This design review concerns a small 67-residue binder against an NAD-binding protein from Mesorhizobium. The structures and the effects on binding described here are all computed; nothing has been measured at the bench.

Target sequence: MAGGDDAAYERARPVLKQLCRRVEHLGPAGSGTQMKLALNLPLAIYWQTLAEAMTLLKGAGIPAEKAISLIADSSAGPTVLKNRAQVVVDTLEGADQPGTFDISGLSKDLDLALHFAAAGNRSLPLSEAAKASYDRALAEGLGRFDGASLTRMLLG
Starting design: SSSEAFEKAFSQLREIFESAPDDSNSPILADANDDYSADELKTVVEELEKIRDIAAKKGIELVINYH

The starting design sits on the target with two elements side by side. Its first helix runs along a target helix, with Phe6, Ala9 and Phe10 against the target's Leu19, Leu13 against Ala12, Val15 and Leu16, and Phe17 against Ala8 and Ala12. Its first strand, from Ser26 onward, pairs backbone to backbone with the target strand that includes Glu24 and Leu26. Past that strand, binder Asp31 forms a salt bridge with the target's Arg21. The second binder strand covers the target's Gly30 to Lys36: Glu61 hydrogen-bonds to Thr33, and Val63 rests on Gly32 and Lys36.

The first mutant is V63N, a predicted regression from the working design, plain in size. Val63 sits in the second strand, where its side chain covers the target's Gly32 and Lys36. Asn63 still meets Gly32 but loses Lys36. Binder Asn33 also loses its side-chain hydrogen bonds to the backbone of the target's Leu19 and Arg21. A likely reason is that a polar amide covers this patch less well than a nonpolar side chain. Val63 stays.

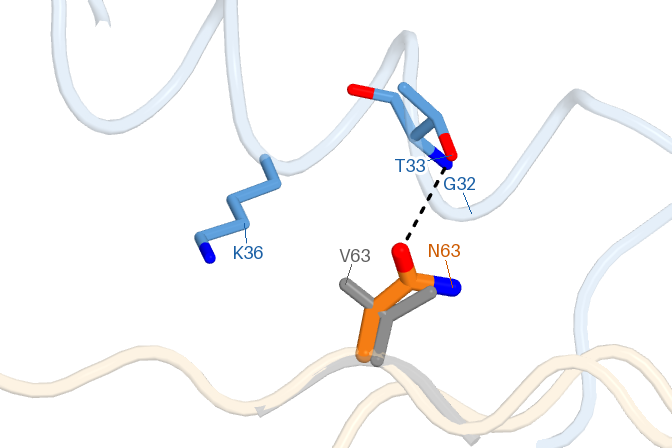
V63N in close-up, with the old side chain in gray, the new one in orange, and the target's Gly32, Thr33 and Lys36 in blue. These views use one predicted model apiece and draw its polar contacts as dashes; some don't hold up in repeat predictions, and the text doesn't count them.

The next mutant combines F10A, P27Y and V63I; relative to the working design, binding is predicted to deteriorate sharply. Phe10 rests on the target's Leu19 from the first helix, Pro27 lies along Leu26, Pro28 and Gly32 from the first strand, and Val63 covers Gly32 and Lys36. The model finds no dependable placement for the mutant, so its new contacts can't be read. F10A does strip a large aromatic ring from the helix, which may contribute, but the three edits can't be separated. None is kept.

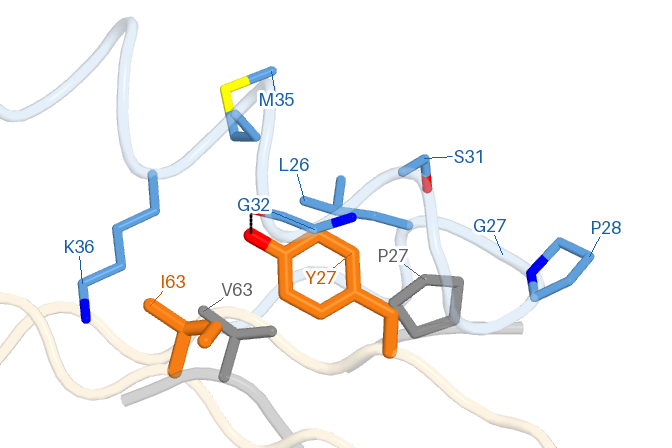
P27Y and V63I in close-up, with the target's Leu26, Gly27, Pro28, Ser31, Gly32, Met35 and Lys36.

L13I, E61I and V63T together leave the binder's predicted hold on the target looser than in the working design. In the first helix, Ile13 keeps the target's Val15 and Leu16 but loses Ala12. In the second strand, Thr63 keeps both of Val63's contacts, whereas Ile61 has no steady contact where Glu61 hydrogen-bonds to Gly30 and Thr33. Binder Asn65 gains a hydrogen bond to the target's Asn40, which evidently doesn't compensate. The lost Glu61 bonds are a plausible cause, since isoleucine's side chain can't form them, but the edits came as a set. The working design is unchanged.

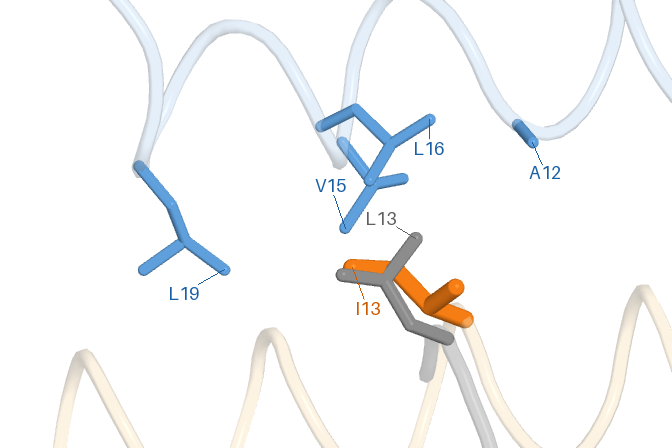
L13I in close-up, with the target's Ala12, Val15, Leu16 and Leu19.

Note on S24N, N25S and H67N: predicted binding goes up, by a plain margin. Residues 24 and 25 lead into the first strand and make only slight contact with the target before and after. At the tail, His67 touches the target's Leu43 and Val80, and its backbone bonds to Arg84 and Thr100. Asn67 keeps Leu43, adds Phe101, and its side chain hydrogen-bonds to the target's Asn40. Binder Asn33, meanwhile, loses its contacts with Leu19 and Cys20. That mixed ledger doesn't fully explain the gain, and no single edit can claim it. All three are carried forward into the working design.

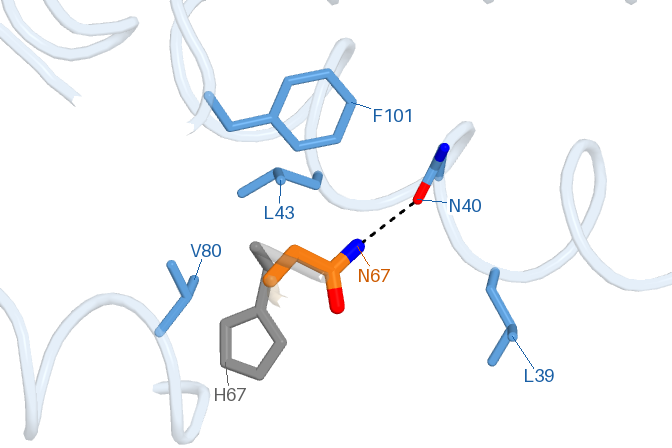
H67N in close-up, with the target's Leu39, Asn40, Leu43, Val80 and Phe101.

If L48V were made, binding of this binder to the target would probably be badly compromised. Leu48 is in the second helix, at the margin of the interface, with only light contact to the target's Leu16, Leu19 and Cys20. Val48 is smaller and reaches only Leu19. Elsewhere, Glu61 loses Gly32 and Tyr66 loses Thr100, while Asn33 regains contacts with Leu19 and Cys20. These modest shifts don't account for so large a predicted drop. Leu48 remains.

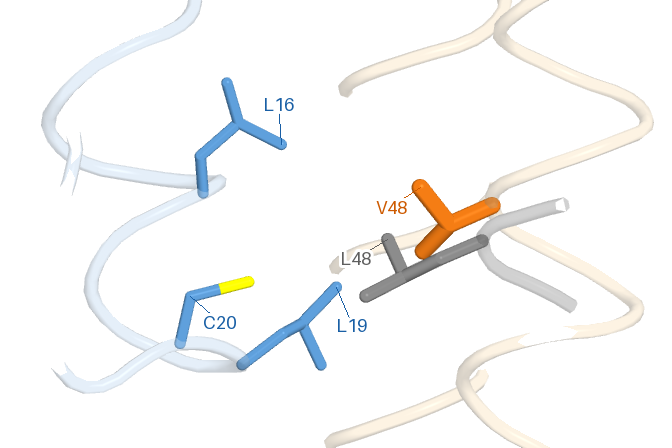
L48V in close-up, with the target's Leu16, Leu19 and Cys20.

Next comes the mutant A20E, E61L and Y66W, a large predicted regression from the working design. Ala20 lies just after the first helix, lightly touching the target's Ala8; Glu61 hydrogen-bonds to Thr33; and Tyr66, near the tail, rests on Thr100 and Phe101. The mutant has no trustworthy modelled position, so its contacts are unknown. Leucine can't replace the hydrogen bonds of Glu61's side chain, which may be part of the trouble, though the other two edits could matter as much. All three are dropped.

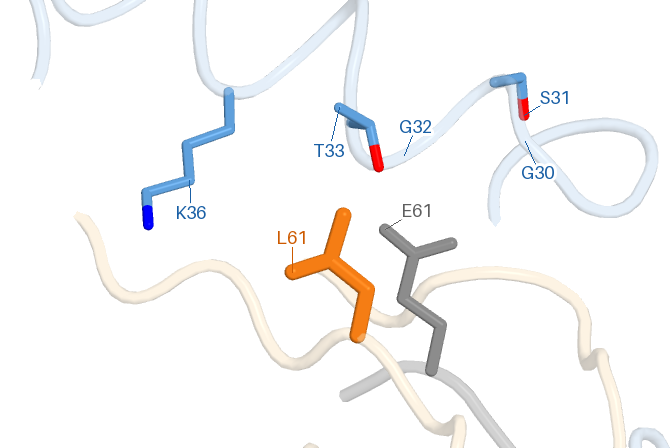
E61L in close-up, with the target's Gly30, Ser31, Gly32, Thr33 and Lys36.

V63D puts an acid close to the target's Lys36; relative to the working design, binding is predicted to deteriorate severely. Opposite charges might seem to favor this edit, yet the model can't place the mutant reliably. As with asparagine here, the likely cost is the loss of a nonpolar side chain over Gly32 and Lys36. Val63 is retained.

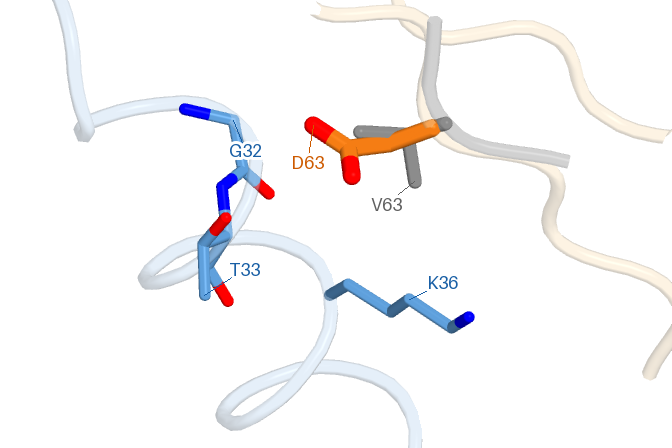
V63D in close-up, with the target's Gly32, Thr33 and Lys36.

V63N, now tried on the updated working design, leaves the predicted hold on the target much looser. Again Asn63 keeps the target's Gly32 and loses Lys36. This time Glu61 also loses Gly32, and Asn65 loses Leu39. The same inference holds: a polar amide is a poor substitute for valine on this patch. The working design keeps Val63.

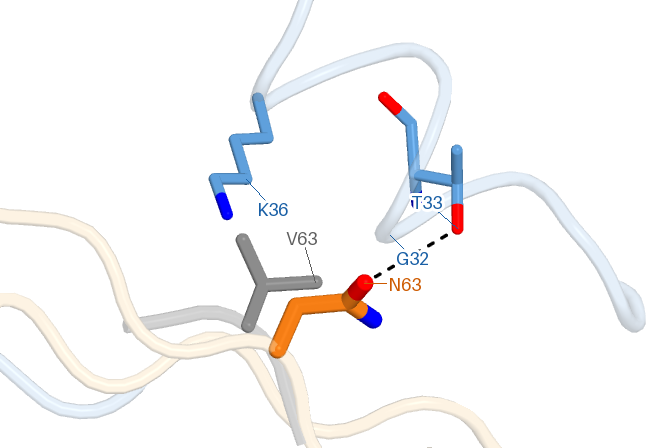
V63N on the updated design in close-up, with the target's Gly32, Thr33 and Lys36.

Note on Q12L: predicted binding goes down, and by a lot. Gln12 is in the first helix, where it rests on the target's Val15. Leu12 finds no steady partner on the target, and Tyr66 loses Thr100. Leucine is nonpolar and of similar size, so a clash of character with Val15 isn't the answer; the contacts show what is lost but not why. Gln12 stays.

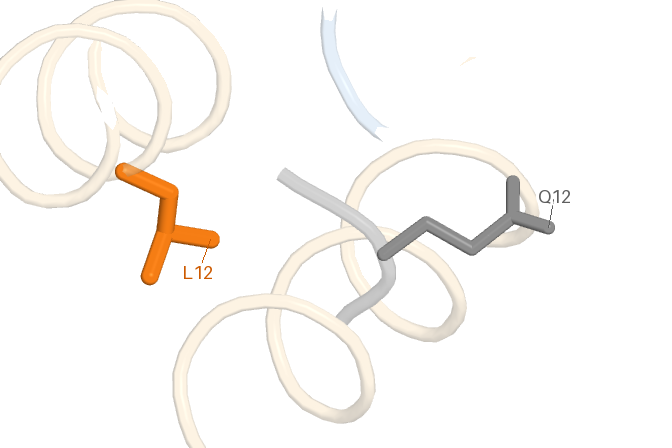
Q12L in close-up, with the old binder laid onto the new pose and no target residue close enough to be drawn.

If L13I, P27E and D34N were made together, binding would probably be compromised, to a plain rather than a large degree. Ile13 again loses the target's Ala12. Glu27 keeps the backbone pairing with Leu26, and its side chain adds hydrogen bonds to the backbone of Gly30 and Gly32. Asn34 still touches Arg21 and bonds to the backbone of Leu19. New bonds also form between binder Ser25 and Ser26 and the target's Asp5. One possible cost is the negative charge that D34N removes beside Arg21, but the contact gains make the result hard to explain. None of the edits is adopted.

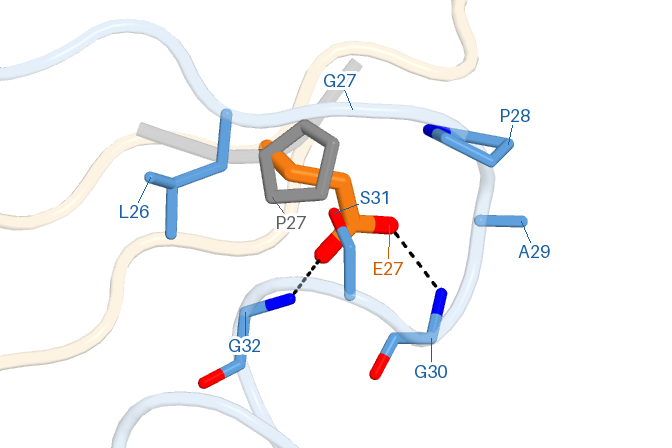
P27E in close-up, with the target's Leu26, Gly27, Pro28, Ala29, Gly30, Ser31 and Gly32.

The mutant L29Q, Y36L and E61M is another predicted regression from the working design, and a large one. Leu29 lies in the first strand against the target's Leu26, Tyr36 hydrogen-bonds to the backbone of Leu19, and Glu61 bonds to Thr33. The model settles on no credible arrangement for the mutant. Leucine and methionine can't supply the side-chain hydrogen bonds of Tyr36 and Glu61, a reasonable suspicion that this combined test can't confirm. The working design stands.

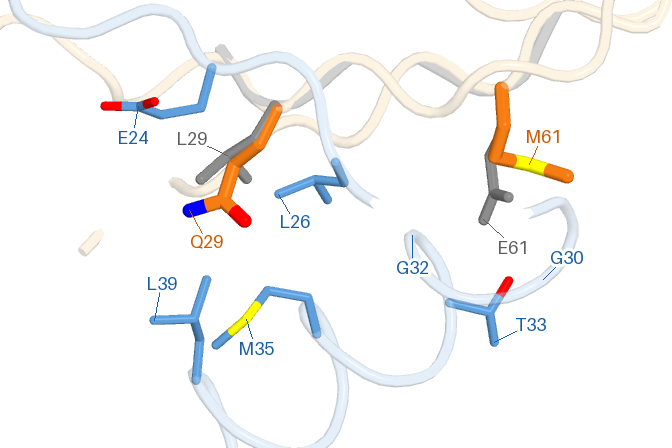
L29Q and E61M in close-up, laid onto the earlier design's pose, with the target's Glu24, Leu26, Gly30, Gly32, Thr33, Met35 and Leu39.

For A9G, F10A and I28N, binding is predicted to deteriorate greatly relative to the working design. Ala9 and Phe10 both rest on the target's Leu19, and Ile28, in the first strand, rests on Tyr9. Every edit removes nonpolar surface, which probably weakens the grip, but the mutant's placement is too uncertain to show which loss matters most. All three are set aside.

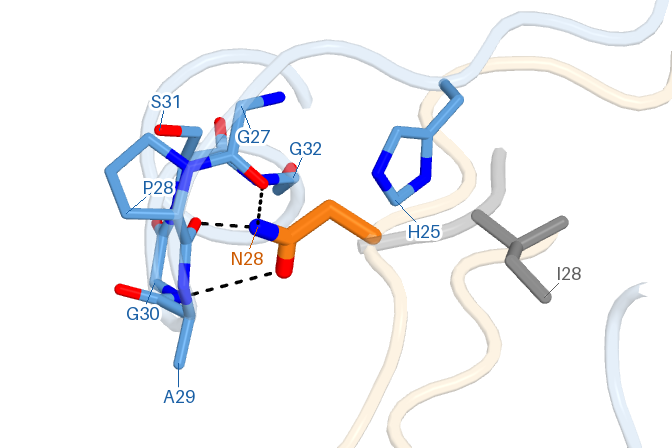
I28N in close-up, with the target's His25, Gly27, Pro28, Ala29, Gly30, Ser31 and Gly32.

P27I leaves the predicted hold of the binder on the target plainly tighter than in the working design. Pro27 pairs with the target's Leu26 through its backbone and touches Pro28 and Gly32. Ile27 gives these up and rests on Tyr9 instead, taking over from Ile28. The pairing with Leu26 passes to binder Ser26, and Asn24 gains Pro28 and a side-chain bond to the backbone of Ala29. Leu29 loses its pairing with Glu24. The gain may come from placing a nonpolar side chain against Tyr9's ring. P27I joins the working design.

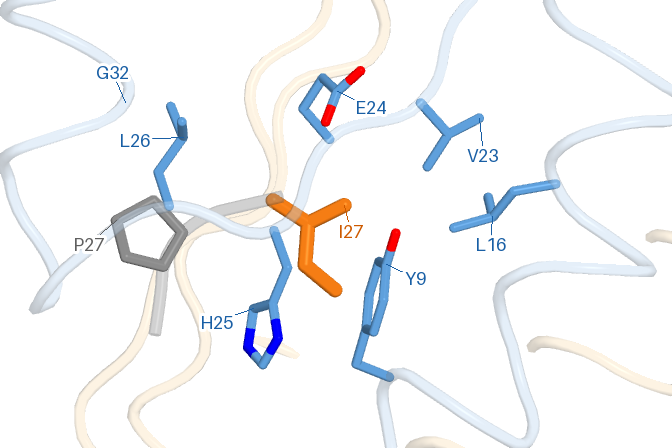
P27I in close-up, with the target's Tyr9, Leu16, Val23, Glu24, His25, Leu26 and Gly32.

Note on S25K, N33P and N65D: predicted binding goes down by a plain margin. Lys25 gains a salt bridge with the target's Asp6 and a hydrogen bond to the backbone of Asp5. Against that, Pro33 loses the side-chain bonds that Asn33 makes to the backbone of Gln18 and Arg21, and Asp65 loses the bond to Asn40. Proline has no side-chain group to replace those bonds, so the new salt bridge may simply be outweighed. The three effects remain entangled, and no edit is kept.

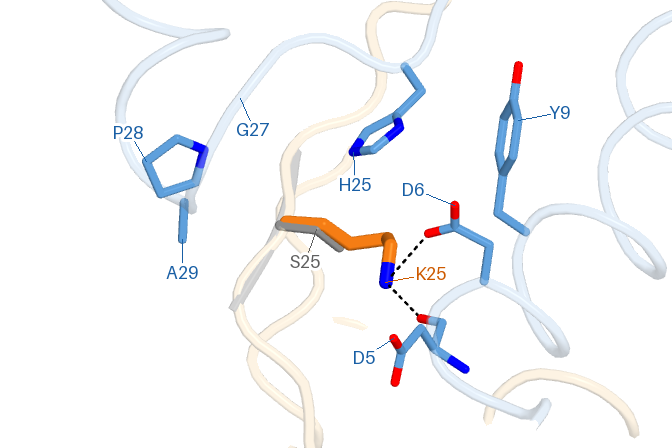
S25K in close-up, with the target's Asp5, Asp6, Tyr9, His25, Gly27, Pro28 and Ala29.

If S26Q were made, binding of this binder to the target would probably be severely compromised. Ser26 pairs by backbone with the target's Leu26 and Gly27, and its side chain bonds to the backbone of Gly32. Gln26 keeps only light contacts nearby, and Asn24 loses Pro28 and Ala29. Glutamine is polar too, so its greater bulk is the likelier problem. Ser26 stays.

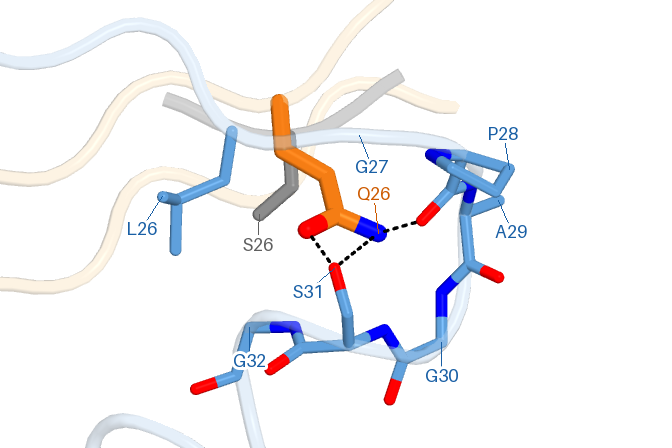
S26Q in close-up, with the target's Leu26, Gly27, Pro28, Ala29, Gly30, Ser31 and Gly32.

The mutant S26A, A32S and E61F is a large predicted regression from the working design. Ala26 keeps the backbone pairing but loses the side-chain bond to Gly32. Ser32 changes little beside the target's Arg21. Phe61 only grazes Ala29, Gly32 and Thr33, where Glu61 hydrogen-bonds to Gly30, Gly32 and Thr33. Alanine and phenylalanine both lack the polar groups for these bonds, a likely shared cost, though the edits aren't tested singly. The working design is left as it is.

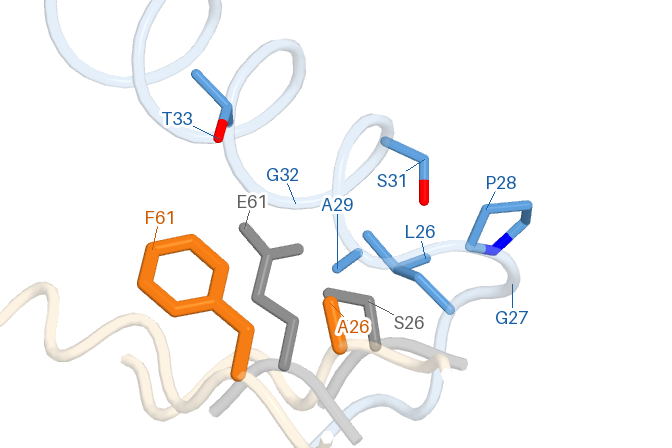
S26A and E61F in close-up, with the target's Leu26, Gly27, Pro28, Ala29, Ser31, Gly32 and Thr33.

The best design overall is therefore the start plus S24N, N25S, H67N and P27I, and its predicted binding is far stronger than the starting design's.

Best design: SSSEAFEKAFSQLREIFESAPDDNSSIILADANDDYSADELKTVVEELEKIRDIAAKKGIELVINYN

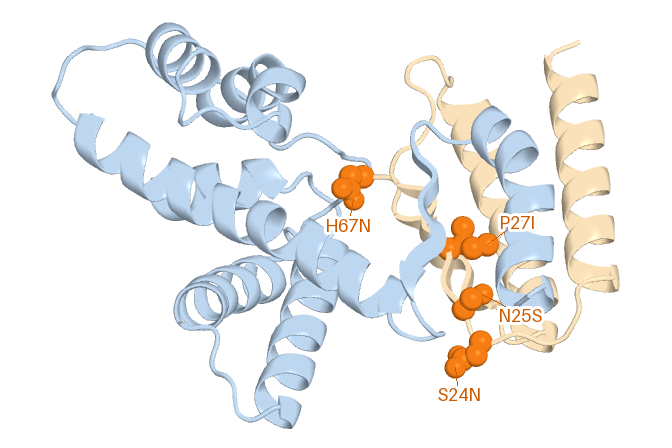
The whole final complex, with the target in pale blue, the binder in pale orange, and the side chains that differ from the start as orange spheres.

For this target, the predictions favor a nonpolar helix face, a well-paired first strand and a second strand that mixes one acid with one small nonpolar residue. On the helix, Phe6, Ala9 and Phe10 gather around the target's Leu19, and Leu13 covers Ala12, Val15 and Leu16. Losing Phe10 or trimming Leu13 to isoleucine appears only in mutants that fare worse, always alongside other edits. Gln12 is best left alone, since leucine by itself is predicted to cost a great deal.

In the first strand, position 26 wants a small residue that can hydrogen-bond: serine serves, glutamine alone does badly, and alanine fails in company. Position 27 favors isoleucine against Tyr9; tyrosine and glutamate there were tried only in losing combinations. In the second strand, Glu61 looks valuable for its hydrogen bonds around Gly30 to Thr33, as isoleucine, leucine, methionine and phenylalanine all sit in losing sets. Position 63 wants valine over Gly32 and Lys36. Asparagine and aspartate alone are both predicted to hurt, so Lys36 is no invitation to place an acid there.

Asn67 belongs to a favorable set, but its own share is unknown. Asp31, in its salt bridge with Arg21, is untested and worth keeping. Leu48 also merits caution: it hardly meets the target, yet even a change to valine is predicted to be costly.